The target was protein THEM6 from Colubroidea, or possibly one domain of it. The site spanned its N-terminal helix, a second helical face and neighbouring strands and loops. The binder was a 63-residue minibinder with three helices.

Target sequence: MPFTYLYARWLLPSLSDPLQEQQFRSWVLPSDLDLLVHMNNARYPREADMARCEHMVRCGLFQAIRALGGHTMLSASCCRFRRSLHLFERFTIRTRIRGWDHRAFFLEQRFVSARDGFVCAVLLVRQHVTGTTPGTAVEQVCRRKVESPALSEEIQHWLRYNEASSQNLRMESDVQEKSKAP

Starting binder sequence: SDEEFREVRRAARAGDIRELASLYARFARRVARKRSSGERPTDSDEILAVAARRALFDAMDNN

Predicted starting complex, target first:
Amino acid sequence: MPFTYLYARWLLPSLSDPLQEQQFRSWVLPSDLDLLVHMNNARYPREADMARCEHMVRCGLFQAIRALGGHTMLSASCCRFRRSLHLFERFTIRTRIRGWDHRAFFLEQRFVSARDGFVCAVLLVRQHVTGTTPGTAVEQVCRRKVESPALSEEIQHWLRYNEASSQNLRMESDVQEKSKAP
Amino acid sequence: SDEEFREVRRAARAGDIRELASLYARFARRVARKRSSGERPTDSDEILAVAARRALFDAMDNN
Repeated sequence: MPFTYLYARWLLPSLSDPLQEQQFRSWVLPSDLDLLVHMNNARYPREADMARCEHMVRCGLFQAIRALGGHTMLSASCCRFRRSLHLFERFTIRTRIRGWDHRAFFLEQRFVSARDGFVCAVLLVRQHVTGTTPGTAVEQVCRRKVESPALSEEIQHWLRYNEASSQNLRMESDVQEKSKAP
Repeated sequence: SDEEFREVRRAARAGDIRELASLYARFARRVARKRSSGERPTDSDEILAVAARRALFDAMDNN
């Protein structure tokens, strides 16, 4: 789809460094789009999805993953809510790639009120990559090998929670499989 | 599609907030519908939604 990417360059300013923080402006709007009447818990992931997509397109990671025959999708996220965003309140989503492993990018997204700069919500996101690896995609965009930044302690704790949860679910499946065997 | 990108471009150039909001709603619903049904959105679907949204908020900021 070469014309798709040409159109993207017409409408979205490029970002040369995928590790650079990107600010994504938004408003709490009444909208026929569903849950946009007020900023409740369900809207944060939706806005964050849009911000991540813009980041990846602007820095070239979306295009690189597709050119390498890969796809990306959200596999896990968590959100900390600190203060409500009210109807018509302007905010930015500050998106930063905090690192990656061989399967996923890890991003932090902060919802920052334009009124007073308060960080109203924070998401940690695991963006899964298939068909290629995050490191290969970053190397293609940067035209050199780039090592992942070290993951912060809080991200490491969250990933340990994710792994423990996955192990518990696998153990539950194994028990159910054994109980069904004649 | 090519024509949908041209619609966004024209509406963005005109600063047409109502048309940009309509375009964003259409593309965002398409992406959401495909994801909920297990169908994968195309690259065009995803980029159209993001581009329309950016153009909409840029137009509202210039207002």

All structures and outcomes described here were computed, and none was measured. Each round edited the best design so far, called the incumbent, and was compared with it.

Round 1 placed A49W in binder helix 3, and predicted affinity was preserved. Alanine had only grazed target M50, whereas tryptophan packed against it. The larger side chain fitted without evident benefit and was not kept.

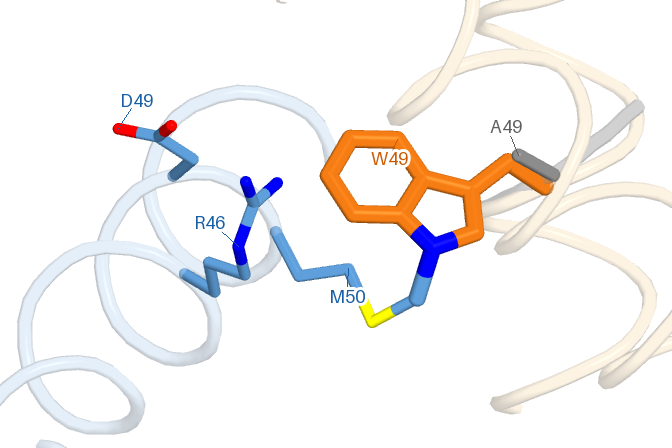
A49W near target R46, D49 and M50, with the old side chain gray, the new one orange and target residues blue. Only one of the repeated predictions is pictured each time, with dashes for its possible hydrogen bonds; the text goes by what most predictions agree on, which may be fewer bonds.

In round 2, D43S, A49W and D58N together appeared to disfavor predicted binding, and no reliable complex emerged. Binder D43 had hydrogen-bonded to target Y5, packed against F62 and formed a salt bridge with R66, while binder D58 had paired with target R25. Losing both charges may have been costly, but the edits could not be separated. The incumbent stayed.

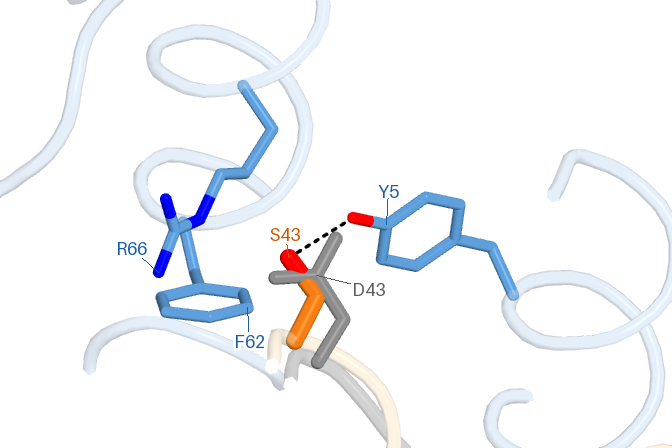
D43S near target Y5, F62 and R66.

For modelled binding, the round 3 pair, A32D and D43S, was detrimental and was discarded. Binder A32, in helix 2, had made no stable contact, and the variant's placement was too uncertain to show new ones. Suspicion fell on D43S, shared with round 2, although it had not been tested alone.

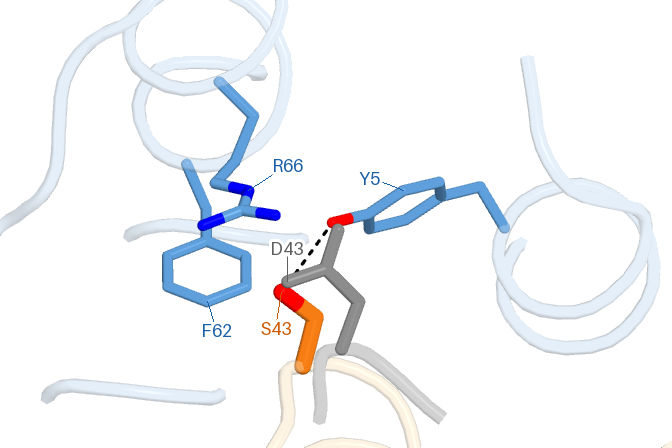
D43S beside target Y5, F62 and R66.

In round 4, R53Y was predicted to make the binder stick less tightly. This helix 3 arginine had packed against target F24, S26 and M50, hydrogen-bonded to S26 and the R25 backbone, and formed a salt bridge with E47. Tyrosine lacked the charge and flexible reach that presumably served these partners. It gave no dependable pose and was dropped.

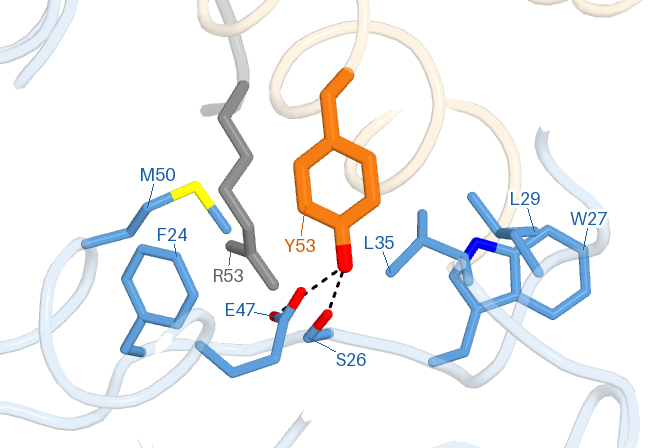
R53Y near target F24, S26, E47 and M50.

The round 5 edits, Y24F and A32D in helix 2, boosted predicted affinity. Binder Y24 had only brushed target E47 and M50, but phenylalanine packed against M50, a suitably nonpolar partner. Binder D32 added a salt bridge to target R46, and binder S44 gained a hydrogen bond to target T4. Either edit could have been responsible, and both were carried forward.

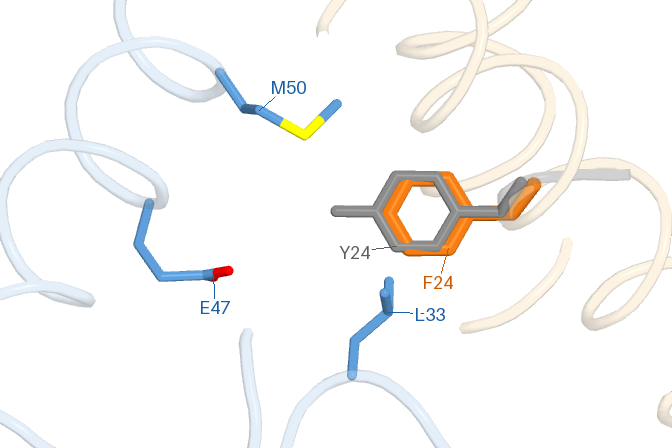
Y24F near target L33, E47 and M50.

Engineered into the incumbent in round 6, F5W and F24L loosened modelled binding and left the complex poorly defined. Binder F5, in helix 1, had rested on target Y7, and binder F24 on target M50. Enlarging one ring or removing the other may have spoiled the fit, so both phenylalanines stayed.

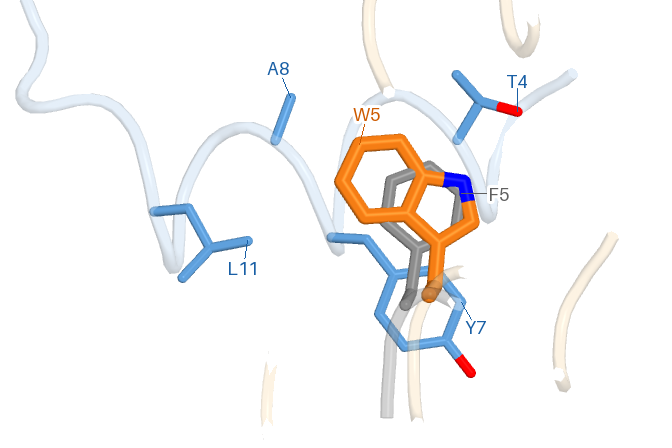
F5W near target T4, Y7, A8 and L11.

When D43L and D58Q were made in round 7, predicted affinity slipped. As in round 2, the edits removed the charges that had paired with target R66 and R25, and leucine could not hydrogen-bond to target Y5. With no trustworthy pose, the cause remained uncertain, and neither edit was kept.

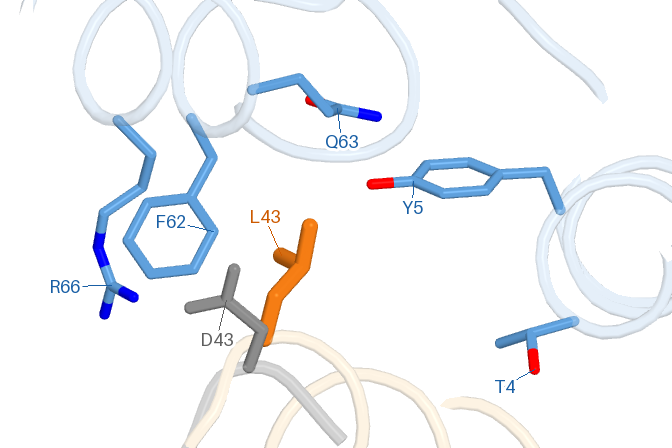
D43L near target Y5, F62 and R66.

Taken together in round 8, D2G and D58N appeared neutral for predicted binding. Binder D2, at the start of helix 1, had packed against and hydrogen-bonded to target Y7, which glycine scarcely reached. Binder N58 replaced the salt bridge to target R25 with a hydrogen bond, suggesting that charge there was not essential. The incumbent was unchanged.

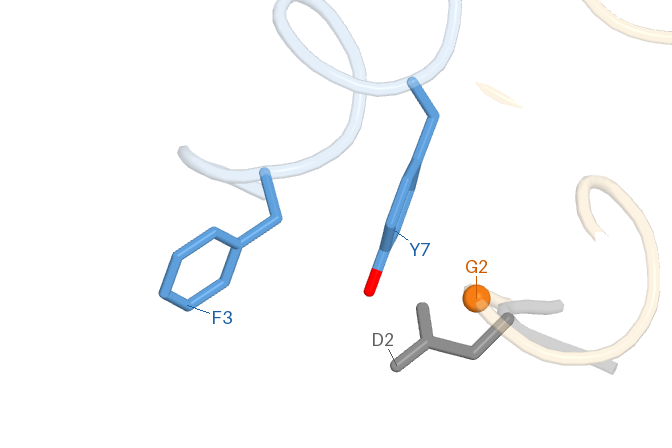
D2G near target F3 and Y7.

For predicted binding, F57L in round 9 was detrimental and was rejected. This helix 3 phenylalanine had lain against target R25, S26 and W27, and the leucine variant could not be placed reliably. Leucine perhaps gave up the ring's broad packing surface while offering nothing in return.

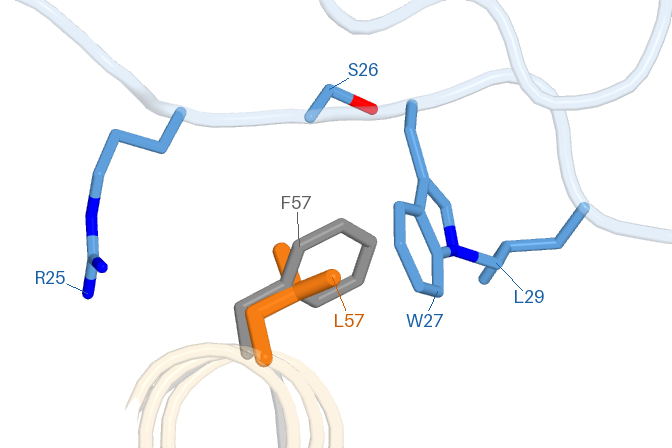
F57L near target R25, S26, W27 and L29.

In round 10, A49W and A55Q were predicted to make the binder stick more tightly. Where alanine had skimmed target M50, binder W49 covered both M50 and C53. Binder position 55, also in helix 3 and previously without a stable partner, now hydrogen-bonded to the backbone of target L11. A49W alone had been neutral in round 1, which hinted at a role for the glutamine, but the background had since changed. Both edits joined the incumbent.

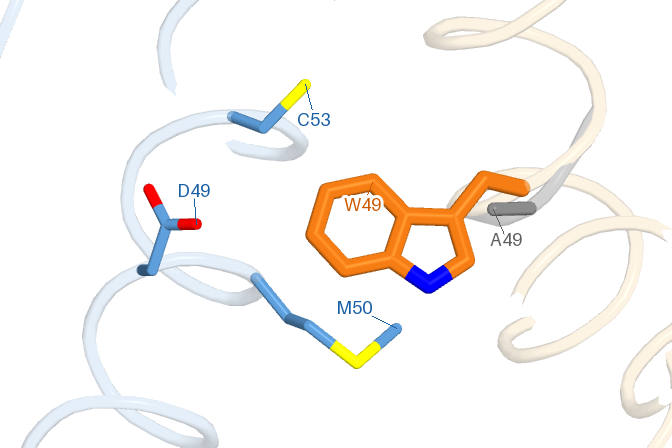
A49W near target D49, M50 and C53.

The round 11 edits, E46D, F57L and M60K, all in helix 3, severely compromised predicted affinity. Binder E46 had packed against target F62 and paired with R66, whereas the shorter aspartate only grazed target C53. Binder L57 hardly reached target R25 and W27, and K60 lost methionine's packing on W27. Contacts thus thinned at both ends of the helix, plausibly explaining the large drop, and the set was discarded.

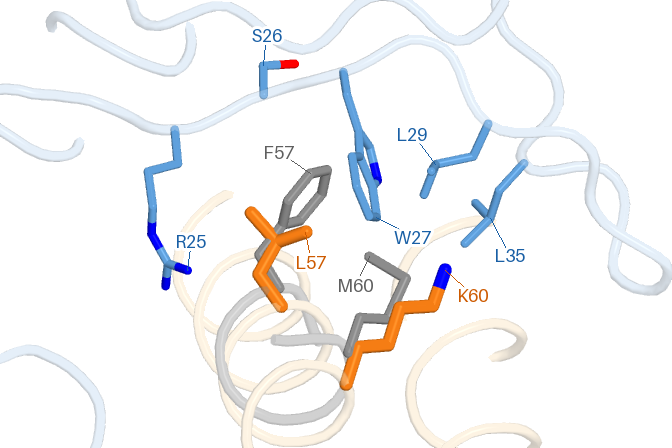
F57L and M60K near target R25, S26, W27 and L29.

Introduced alone in round 12, D2G tightened modelled binding and was kept. Glycine gave up most of the aspartate's packing on target Y7, while binder R6 came to rest on target W10. Helix 1 may have settled differently, but the contacts did not clearly explain the gain, which had not appeared alongside D58N in round 8.

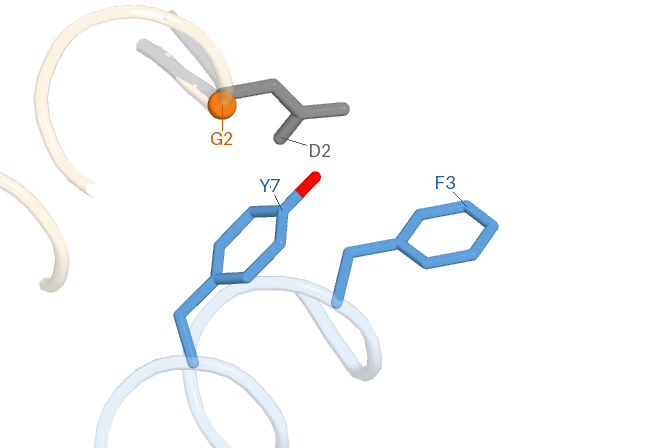
D2G beside target F3 and Y7.

When D61E was made in round 13, predicted affinity fell. Near the end of helix 3, aspartate had formed a salt bridge with target R25, whereas glutamate merely packed against it. The extra methylene probably misplaced the carboxylate, so matching the charge was not enough. Binder D61 stayed.

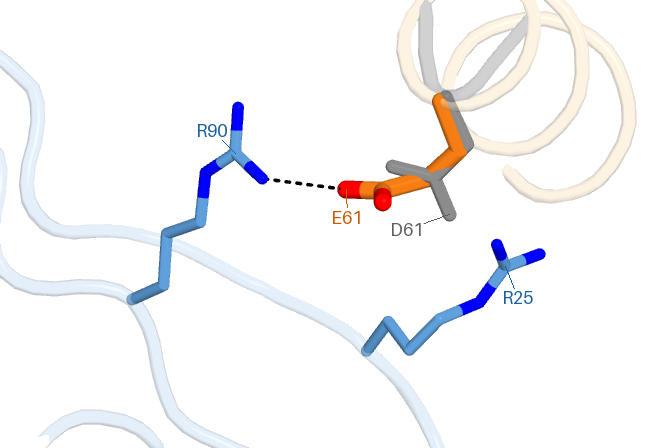
D61E near target R25 and R90.

Taken on its own in round 14, F57N appeared to favor predicted binding and was adopted. Asparagine traded the ring's packing on target R25, S26 and W27 for a hydrogen bond to the R25 backbone, which binder R53 relinquished. This strand apparently accepted an aromatic ring and preferred a small amide, while the leucine of rounds 9 and 11 had supplied neither.

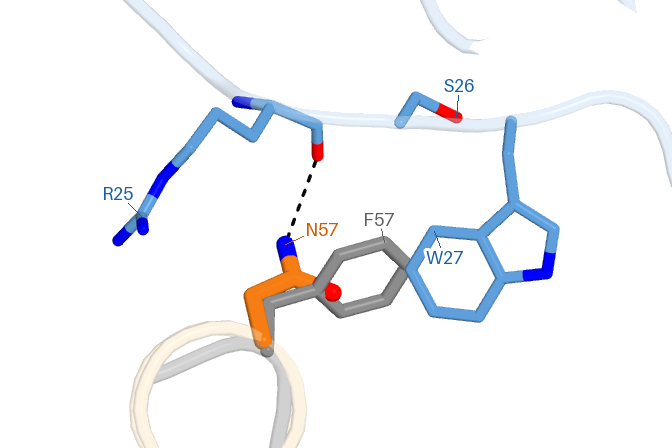
F57N near target R25, S26 and W27.

For modelled binding, the round 15 combination of R40I, D43S and E46I was beneficial, and all three were retained. In the loop before helix 3, binder I40 kept arginine's packing on target H71 without its hydrogen bond. Binder S43 kept only the contact with target F62, and I46 packed against target C53 and F62. Both salt bridges to target R66 vanished, but the binder P41 backbone hydrogen-bonded to it instead. This patch seemed to suit nonpolar packing, although no edit was isolated. Despite rounds 2 and 3, serine at position 43 was evidently acceptable in this setting.

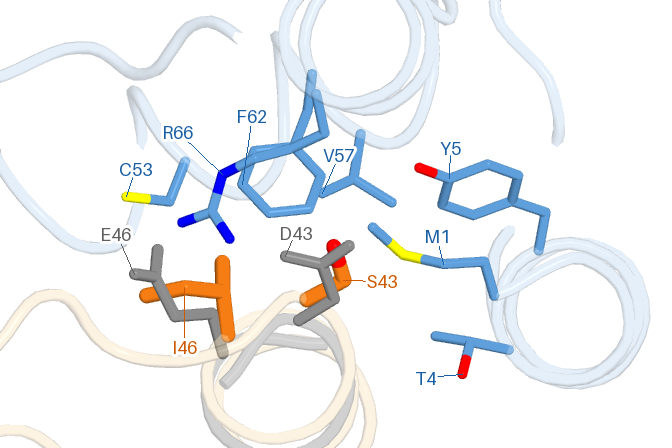
D43S and E46I near target Y5, C53, F62 and R66.

In round 16, S43A and R53Y were predicted to make the binder stick far less tightly, and were rejected. Binder A43 still packed against target F62. Binder Y53 kept the contacts with target F24, S26 and M50, but its link to E47 changed from a salt bridge to a hydrogen bond. Hydrogen bonds from binder P41 and S44 also disappeared. Round 4 made R53Y the likelier cause, though S43A could have contributed.

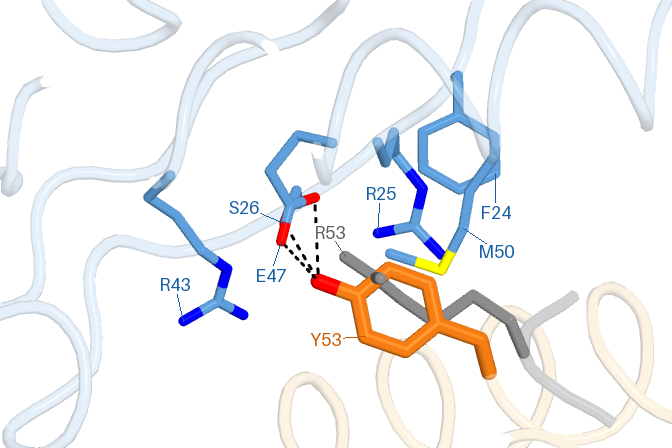
R53Y near target F24, S26, E47 and M50.

The round 17 edit, S44A, spared predicted affinity. Alanine, early in helix 3, lost serine's hydrogen bond to target T4, and binder I47 also stopped packing there. These contacts seemed to matter little, and the incumbent stood.

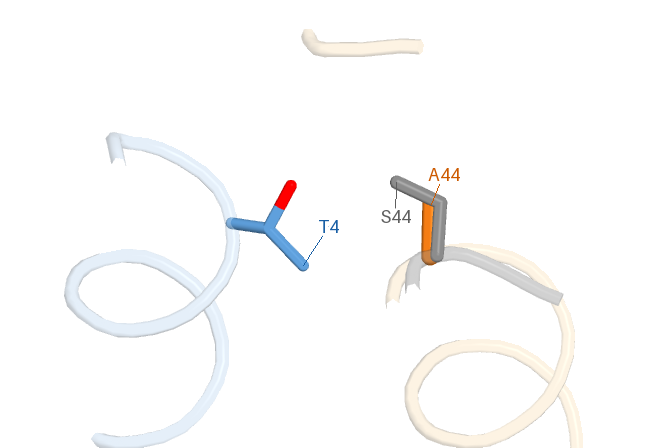
S44A near target T4.

The best design was the round 15 incumbent, carrying D2G, Y24F, A32D, R40I, D43S, E46I, A49W, A55Q and F57N. It was predicted to bind far better than the start, with a confidently modelled interface.

Final binder sequence: SGEEFREVRRAARAGDIRELASLFARFARRVDRKRSSGEIPTSSDIILWVAARRQLNDAMDNN

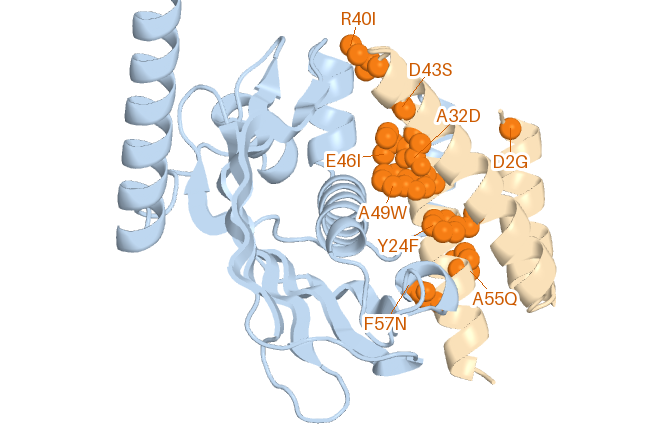
The final complex, with the target pale blue, the binder pale orange and side chains that differ from the start as orange spheres.

Overall, the predictions favored an interface carried by helix 3, with nonpolar packing along its first half and well-placed polar groups along its second. Binder I46, I47, W49 and V50 covered the target surface around Y5, M50, C53 and F62. Binder R53 supplied a long cation for target E47, and D61 a short anion for target R25. Amides at binder positions 55 and 57 reached the backbones of target L11 and R25. The flanking helices added phenylalanines at 5 and 24, against target Y7 and M50, and an aspartate at 32 for target R46, although these were never tested singly. Glycine was preferred to aspartate at binder position 2, and position 44 accepted serine or alanine.

The predictions argued most clearly against tyrosine at binder position 53, leucine at 57 and glutamate at 61. They also disfavored removing D43 in designs that retained R40 and E46, while accepting serine there once both had become isoleucine, so that region was best judged as a unit.